An arginine on a target loop is the landmark of this site, with several heavy-chain side chains gathered against it. The target is Nse1 (non-structural maintenance of chromosomes element 1) from Schizosaccharomyces pombe, and the binder is an antibody Fv. All structures and binding outcomes here are computed, not measured.

Target sequence: MEKERQDGLSDKHKFILQYIMCRTAGVDNEQVRELVQEQYGETATVEDVINELNNSLHNFDFKIKRVQDQLDGRLTLHFQNLSGDPVSQMATPYPPVQIELMRKIIEWIMKCDDYQYSLTTLQIQKLSRKEMGLAPSVIESHLHTFERDGWLRQREGIWTFTNHALAELDAYLHNEYESNLYECNACREIVIAGYVCDCGYCLHVYCCKHLAHVNCINCNTPWANATVIGRW

Starting Fv: VH: QVQLQQSGPRLVRPSQTLSLTCAISGDSVSDDSVAWSWIRQSPSRGLEWLGRTYYRSKWYDDYAVSVKSRITVNPDTSRNQFTLQLNSVTPEDTALYYCARDQGYAAAFLYYFDYWGQGTLVTVSS VL: QSALTQPASVSGSPGQSITISCTGTSSDVGGYNFVSWYQQHPDKAPKVLLYEVSNRPSGVSSRFSGSKSGNTASLTISGLQAEDQADYHCSSYTTSSTYVFGGGTKLTVL

This is the structural model for those sequences.
Amino acid sequence: MEKERQDGLSDKHKFILQYIMCRTAGVDNEQVRELVQEQYGETATVEDVINELNNSLHNFDFKIKRVQDQLDGRLTLHFQNLSGDPVSQMATPYPPVQIELMRKIIEWIMKCDDYQYSLTTLQIQKLSRKEMGLAPSVIESHLHTFERDGWLRQREGIWTFTNHALAELDAYLHNEYESNLYECNACREIVIAGYVCDCGYCLHVYCCKHLAHVNCINCNTPWANATVIGRW
Amino acid sequence: QVQLQQSGPRLVRPSQTLSLTCAISGDSVSDDSVAWSWIRQSPSRGLEWLGRTYYRSKWYDDYAVSVKSRITVNPDTSRNQFTLQLNSVTPEDTALYYCARDQGYAAAFLYYFDYWGQGTLVTVSS
Amino acid sequence: QSALTQPASVSGSPGQSITISCTGTSSDVGGYNFVSWYQQHPDKAPKVLLYEVSNRPSGVSSRFSGSKSGNTASLTISGLQAEDQADYHCSSYTTSSTYVFGGGTKLTVL
């Protein structure tokens, strides 16, 4: 009957959507798979449910994007707003100084030397003092806020983008940092953890492993000799 | 629900350009989690993938080697459709043409076609 | 790139199991796990049965299963039914960012 199909979503679909929306930094695909199986039965797939949600969300300029981790290939699901300027939208709850700091951190990460696409806490503190006049304790507070809100991640004081940030900033990074970007030749996503061959052919760490290539398919040079992108 | 509706001429003369359109409902042609493919089918060749277009921060195209010099697949975001243009056709291009949504482009490595158009039989003859 | 090789036809009786092979190269079936299978009834568009060798989309019967060994992928249909009579196509993604299809297999249910 057409009336039940007019809203496009069942109550179970709405529950899955709310689960993903409430986790703004992204949700592990396996957690959503378990939830889908609980709601719909063991034959239901995450792919079908997400596709059906996206068909309804399209009209409102929203979508759920599946993001693959560049190192281990784990899939996460991210609710995205497709309208407007991504940096302005991610920074809507922040004061102007934090918005400017986020834009600078993005710039500093994208313009890193030696393909690192990451910065230490000390590097961020030094750059922010030099370029913005901010005290180290203020920077430490802002970094923890960005980490809490799912925009940056760190390991042993080395900061880089989360998968959520890469998904939200994708258009911005392509528009503003085209000359600083590497894109994976397998999946066309931005590379901040991977390899680039001297010939320019580039792969994520996971894509290289998953495709089982020993040598670059473009120039036949071993991947063992390629330049490493990122600190991972 | 995603639906693909095809349109275009059914008869094309040799040396002319074959042009087909696939209108999309229930999804956007600029959806950056999928790609949009053209596939044809003939008794002698079976199913043959021709090419695709997809958006990943910019537009990309991939084409089959056999038609790469003659094919263009174009998105039309204002009408939410994509088109096939195949130049300099010969009778060997006579086939049933399908458009399809290509799940195989995105980080998930799915690489299959989940929604297909109804098919358009195109005859190339004088 | 090269077309994938399938048998031209296969037959079986109701209730039996049948297997359709799809042989490629190290640049497609052998190199990746990006094999998919499609069922096509007369005058209909193909419908996906399996992707990534063995995964079933929602709504596809568990009677359909898939496997791969080396350069050869296989579709197995257990508990053969009359409605399984159709053409079956395999497909693989390639190292050149293209797709290739097999020649198709006509399944006859006796």

Numbering is sequential along each chain. The landmark, target Arg188, lies against heavy-chain Tyr54, Arg56, Tyr60 and Tyr105. Heavy-chain Asp31 and Asp32 pair with target Lys63, while heavy-chain Phe109 and light-chain Tyr32 and Phe34 cover the patch around target His210 and Leu211. Each candidate is built on and compared with the parent, the best design so far.

Candidate 1 carries heavy-chain Ser57Tyr, Tyr105Ile and Ala106Pro. Predicted affinity: sharply down. In the parent, heavy-chain Ser57 hydrogen-bonds to target Asp170 and His174, and heavy-chain Tyr105 rests on target Cys187 and Arg188. The candidate cannot be placed reliably on the target, so contacts cannot explain the drop or assign it to one replacement. The parent stays.

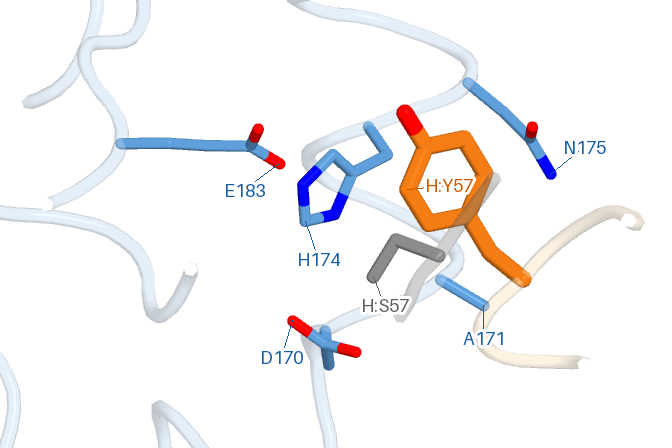
Heavy-chain Ser57Tyr near target Asp170 and His174, with the old side chain gray, the new one orange and target residues blue. Here and below, any dashes link polar atoms that lie close in one sampled model; the text follows the consensus of the predictions, so the two can differ.

Candidate 2 pairs heavy-chain Tyr105Ile with light-chain Ser97Asp, and modelled recognition of the target is about unchanged. The isoleucine gives up the ring's packing and only grazes target Cys187, while the aspartate brushes target Tyr201 and Ile217. Heavy-chain Arg56 gains a salt bridge to target Glu189. The ring may be dispensable, or its loss may be offset. Neither replacement is kept.

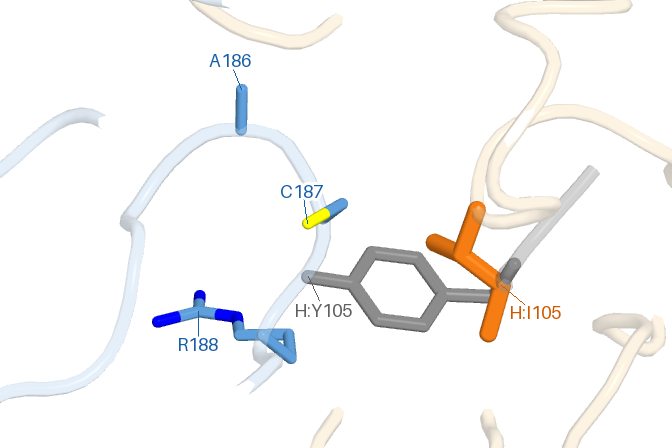
Heavy-chain Tyr105Ile beside target Ala186, Cys187 and Arg188.

With heavy-chain Ser28Arg, Val34Tyr, Tyr105Ile and Ala106Thr in place, candidate 3 is predicted to outbind the parent. In CDR-H1, Arg28 lies against target His58, which serine hardly reached, and Tyr34 comes just within reach of target Glu47 and Arg66. In CDR-H3, Ile105 skims the target's Arg188 loop, and Thr106 has no lasting contact. The longer CDR-H1 side chains plausibly help, but no replacement is isolated. All four carry forward.

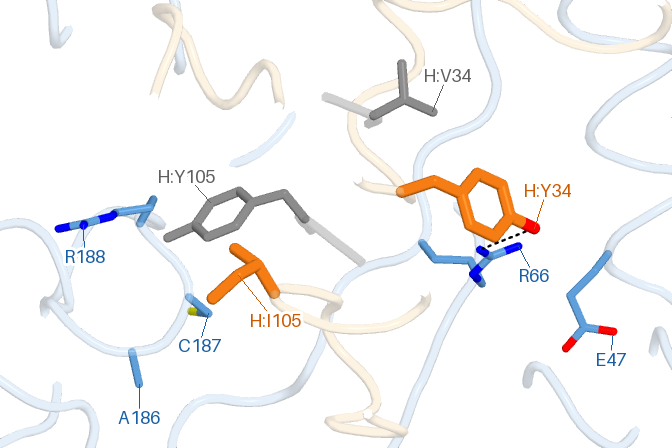
Heavy-chain Tyr105Ile and Val34Tyr with target Glu47, Arg66, Cys187 and Arg188.

Candidate 4, heavy-chain Ser33Glu and Ala108Leu, is set against the parent, and its computed binding is judged equivalent. In CDR-H1, Glu33 turns a faint contact with target Arg66 into a salt bridge. In CDR-H3, Leu108 settles against target Glu47 and Leu75, but its neighbour Phe109 leaves target Gln68. That loss, or the cost of stripping water from charged groups, may cancel the gains. The parent is unchanged.

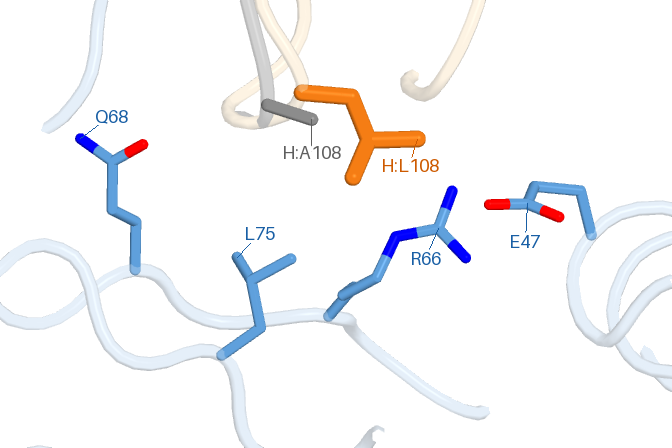
Heavy-chain Ala108Leu among target Glu47, Arg66, Gln68 and Leu75.

Candidate 5 carries heavy-chain Ser33Glu and Ala107Pro. Predicted affinity: probably down. The glutamate now bridges target Lys63 and Arg66, and the proline leans on target Arg66 where alanine met Gln68. Heavy-chain Arg28 and Arg56 also gain hydrogen bonds, so the contacts do not explain a decline. Proline may restrict the CDR-H3 backbone unfavourably. The candidate is set aside.

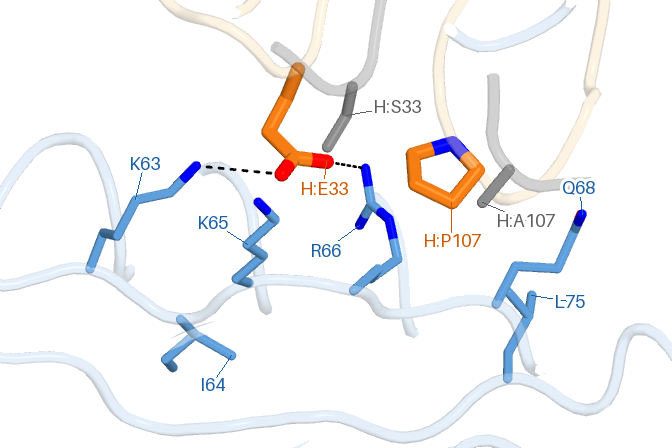
Heavy-chain Ala107Pro and Ser33Glu near target Lys63, Arg66 and Gln68.

In candidate 6, with heavy-chain Asp31Ser and Ser57Arg plus light-chain Arg56Lys, predicted recognition holds level. In CDR-H2, Arg57 forms salt bridges with target Asp170, Glu183 and Glu189, where serine offered a hydrogen bond to Asp170. The acidic cluster suits a cation, although target Lys65 brings a like charge close. The other replacements change little locally. The pose shifts, and heavy-chain Arg28 comes off target His58 while heavy-chain Phe109 comes off target Gln68 and Cys207, possibly offsetting the new pairings. Nothing is kept.

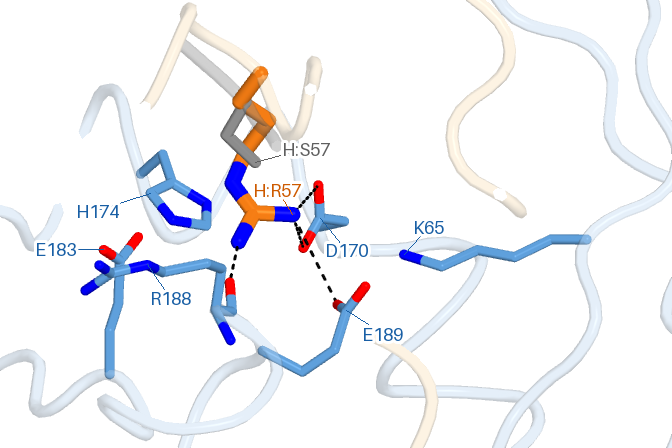
Heavy-chain Ser57Arg with target Lys65, Asp170, His174, Glu183 and Glu189.

With heavy-chain Ser33Tyr and Ser57Arg, candidate 7 is expected to bind better than the parent. The tyrosine lies against target Arg66, offering a broad face to a side chain that serine only brushed. The arginine pairs with target Asp170 and hydrogen-bonds to His174. Since Ser57Arg brought no net gain in candidate 6, the tyrosine is the likelier contributor, though the accompanying replacements differ. Both enter the new parent.

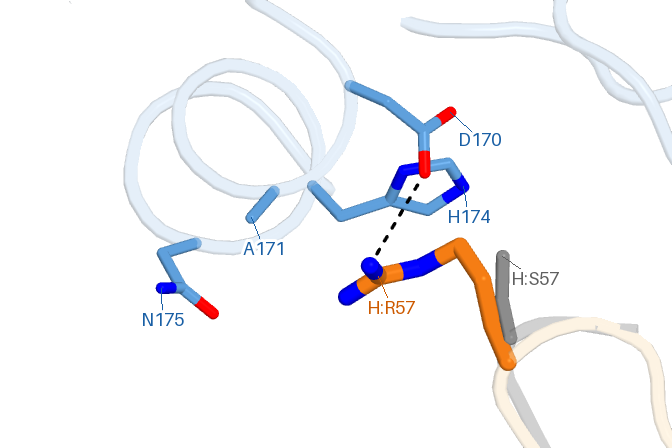
Heavy-chain Ser57Arg beside target Asp170, Ala171, His174 and Asn175.

Candidate 8 brings heavy-chain Tyr33Glu, Thr106Val and Ala107Gly, and its computed binding is judged worse. The glutamate exchanges ring packing on target Arg66 for a salt bridge. The valine grazes target Cys187, and the glycine makes only faint contact with target Gln68 and Leu75. Charge pairing seems a poor substitute for the ring, although a more flexible CDR-H3 could also cost something. The parent stays.

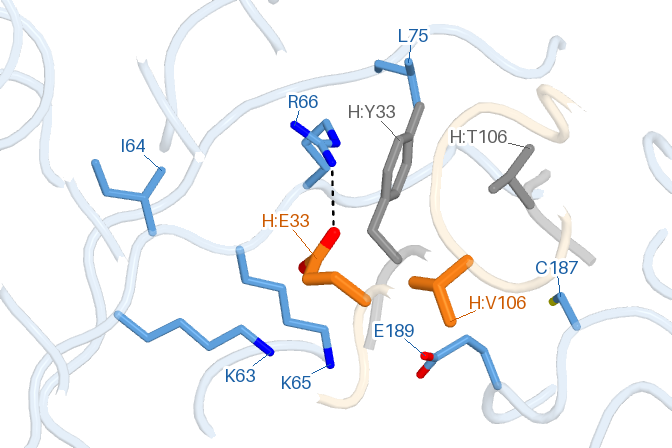
Heavy-chain Tyr33Glu and Thr106Val with target Lys63, Arg66 and Cys187.

Candidate 9 carries heavy-chain Tyr33Ser and Thr106Ala, both returns to the starting residue. Predicted affinity: down. The serine loses the hold on target Arg66, whereas heavy-chain position 106 has no persistent contact as either residue. This again points toward the ring, without excluding an effect of threonine on loop shape. Neither reversion is kept.

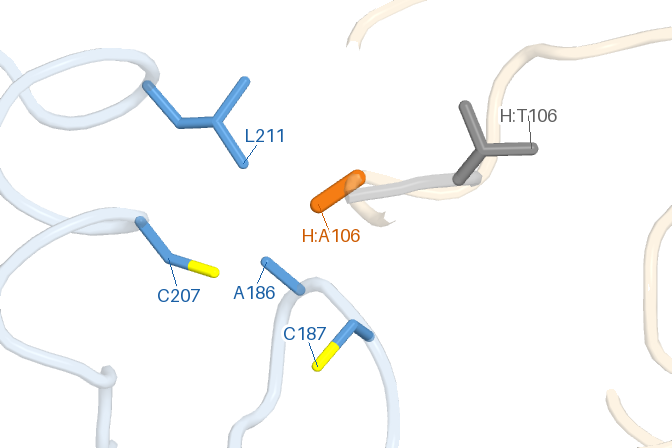
Heavy-chain Thr106Ala with target Ala186, Cys187, Cys207 and Leu211.

In candidate 10, heavy-chain Asp31Ser alone, modelled recognition is essentially the same. The serine hydrogen-bonds to target Asn51, which aspartate only skimmed. Other heavy-chain contacts appear, but light-chain Phe34 and Thr95 lose their packing on target Leu211 and His213, respectively. The charge here looks unnecessary, and the parent is retained.

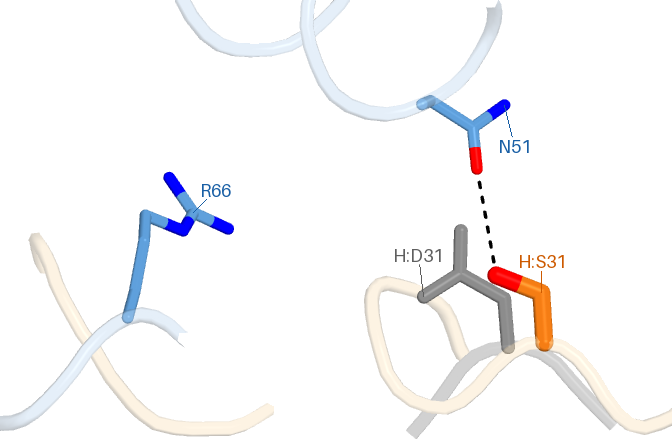
Heavy-chain Asp31Ser near target Asn51 and Arg66.

With heavy-chain Gln103Arg in place, candidate 11 is predicted to outbind the parent slightly. This CDR-H3 glutamine has no stable partner on the target, whereas arginine reaches target Glu47 and forms a salt bridge. Heavy-chain Tyr33 and Tyr34 also close against that glutamate, with Tyr34 donating a hydrogen bond. The small gain belongs to this one replacement and probably reflects both the charge pair and the tighter surroundings. It carries forward.

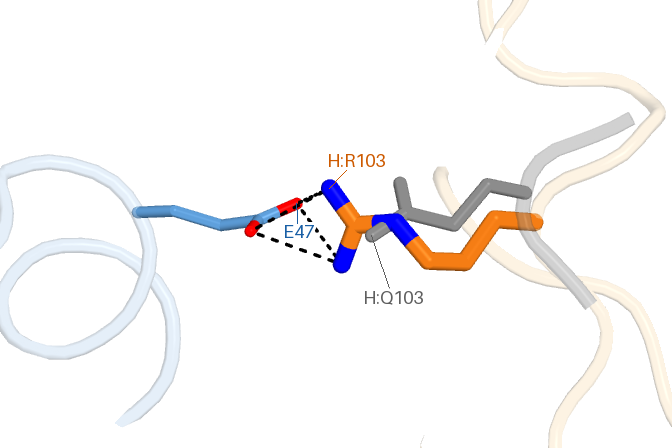
Heavy-chain Gln103Arg and target Glu47.

Candidate 12, heavy-chain Tyr33Gln, is compared with the new parent, and its computed binding is judged worse. Glutamine hydrogen-bonds to target Arg66 but does not reproduce the ring's packing across Glu47 and Arg66. Heavy-chain Tyr34 also lets go of target Glu47. This isolates position 33 and suggests that aromatic surface is worth more there than a polar link. The tyrosine stays.

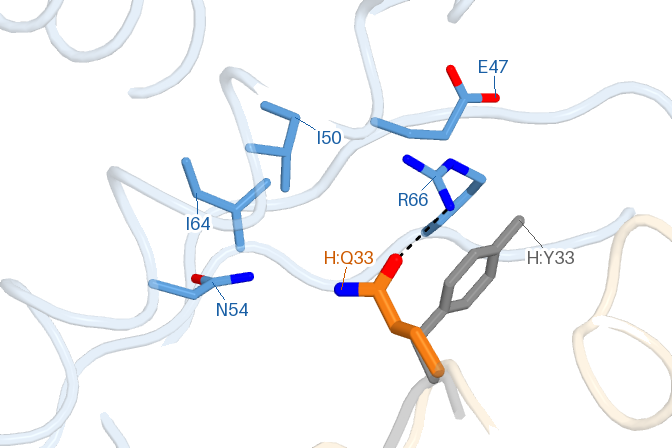
Heavy-chain Tyr33Gln among target Glu47, Ile50 and Arg66.

Candidate 13 carries heavy-chain Arg57His and Ala107Leu with light-chain Phe34Ser. Predicted affinity: about flat. Histidine gives up the salt bridges to target Asp170 and Glu183, but hydrogen-bonds to His174 and Glu183 and removes the like-charge approach to Lys65. Leucine extends alanine's contact with target Gln68 to Arg66 and Cys187. The serine abandons target His210 and Leu211, and neighbouring binder rings also leave Leu211. Gains and losses may balance, and the parent is kept.

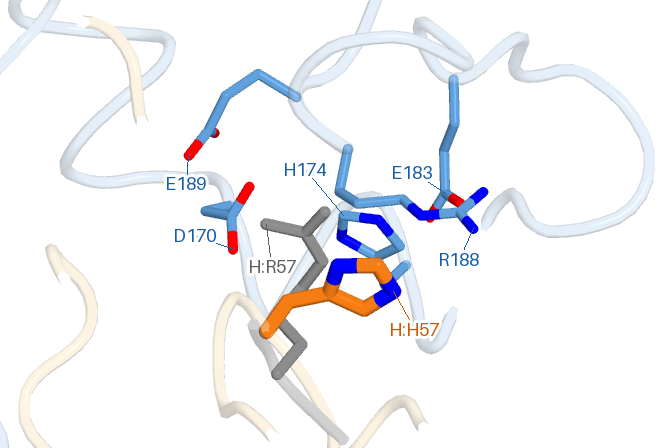
Heavy-chain Arg57His with target Asp170, His174 and Glu183.

In candidate 14, with heavy-chain Tyr33Ser, Arg103Gln and Thr106Asp, predicted recognition is far poorer. The serine and glutamine make no lasting contact, and heavy-chain Tyr34 also disengages, leaving target Glu47 without these partners. The aspartate gains a salt bridge to target Arg66. Dismantling the group around Glu47 is the likely cause, though the three replacements cannot be separated. None is kept.

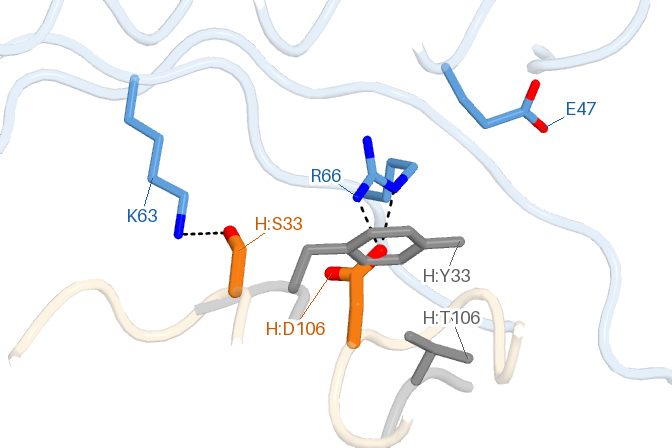
Heavy-chain Tyr33Ser and Thr106Asp with target Glu47, Lys63 and Arg66.

The best design overall is candidate 11, which has a confidently modelled interface and is predicted to bind far better than the start. It carries heavy-chain Ser28Arg, Ser33Tyr, Val34Tyr, Ser57Arg, Gln103Arg, Tyr105Ile and Ala106Thr, with the light chain unchanged.

Final Fv: VH: QVQLQQSGPRLVRPSQTLSLTCAISGDRVSDDYYAWSWIRQSPSRGLEWLGRTYYRRKWYDDYAVSVKSRITVNPDTSRNQFTLQLNSVTPEDTALYYCARDRGITAAFLYYFDYWGQGTLVTVSS VL: QSALTQPASVSGSPGQSITISCTGTSSDVGGYNFVSWYQQHPDKAPKVLLYEVSNRPSGVSSRFSGSKSGNTASLTISGLQAEDQADYHCSSYTTSSTYVFGGGTKLTVL

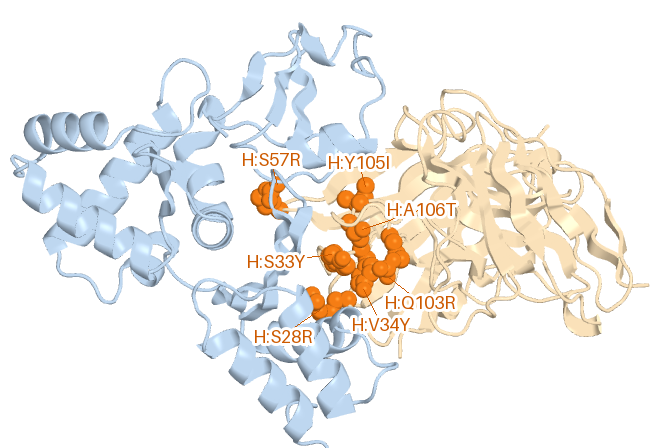
The whole final complex, with the target pale blue, the binder pale orange and side chains that differ from the start as orange spheres.

The predictions favor a binder that covers target Glu47 and Arg66 together. The clearest support is for tyrosine at heavy-chain 33, with a smaller benefit from arginine at heavy-chain 103. Heavy-chain Tyr34 on target Glu47, heavy-chain Arg28 on target His58 and heavy-chain Arg57 on target Asp170 and His174 fit well too, but each arrives with other replacements, and histidine may also serve at position 57. The favored design keeps heavy-chain Tyr54, Arg56 and Tyr60 around target Arg188, heavy-chain Asp32 opposite target Lys63, and aromatic rings from both chains over target His210 and Leu211, although none of these is tested alone.

The predictions disfavor trading the ring at heavy-chain 33 for glutamine, and probably for serine or glutamate. Prolines at heavy-chain 106 and 107 deserve caution, since they appear only in combinations that rank lower or probably lower. An added salt bridge is not enough reason to keep a replacement: no candidate that pairs a new acid with target Arg66 improves predicted binding.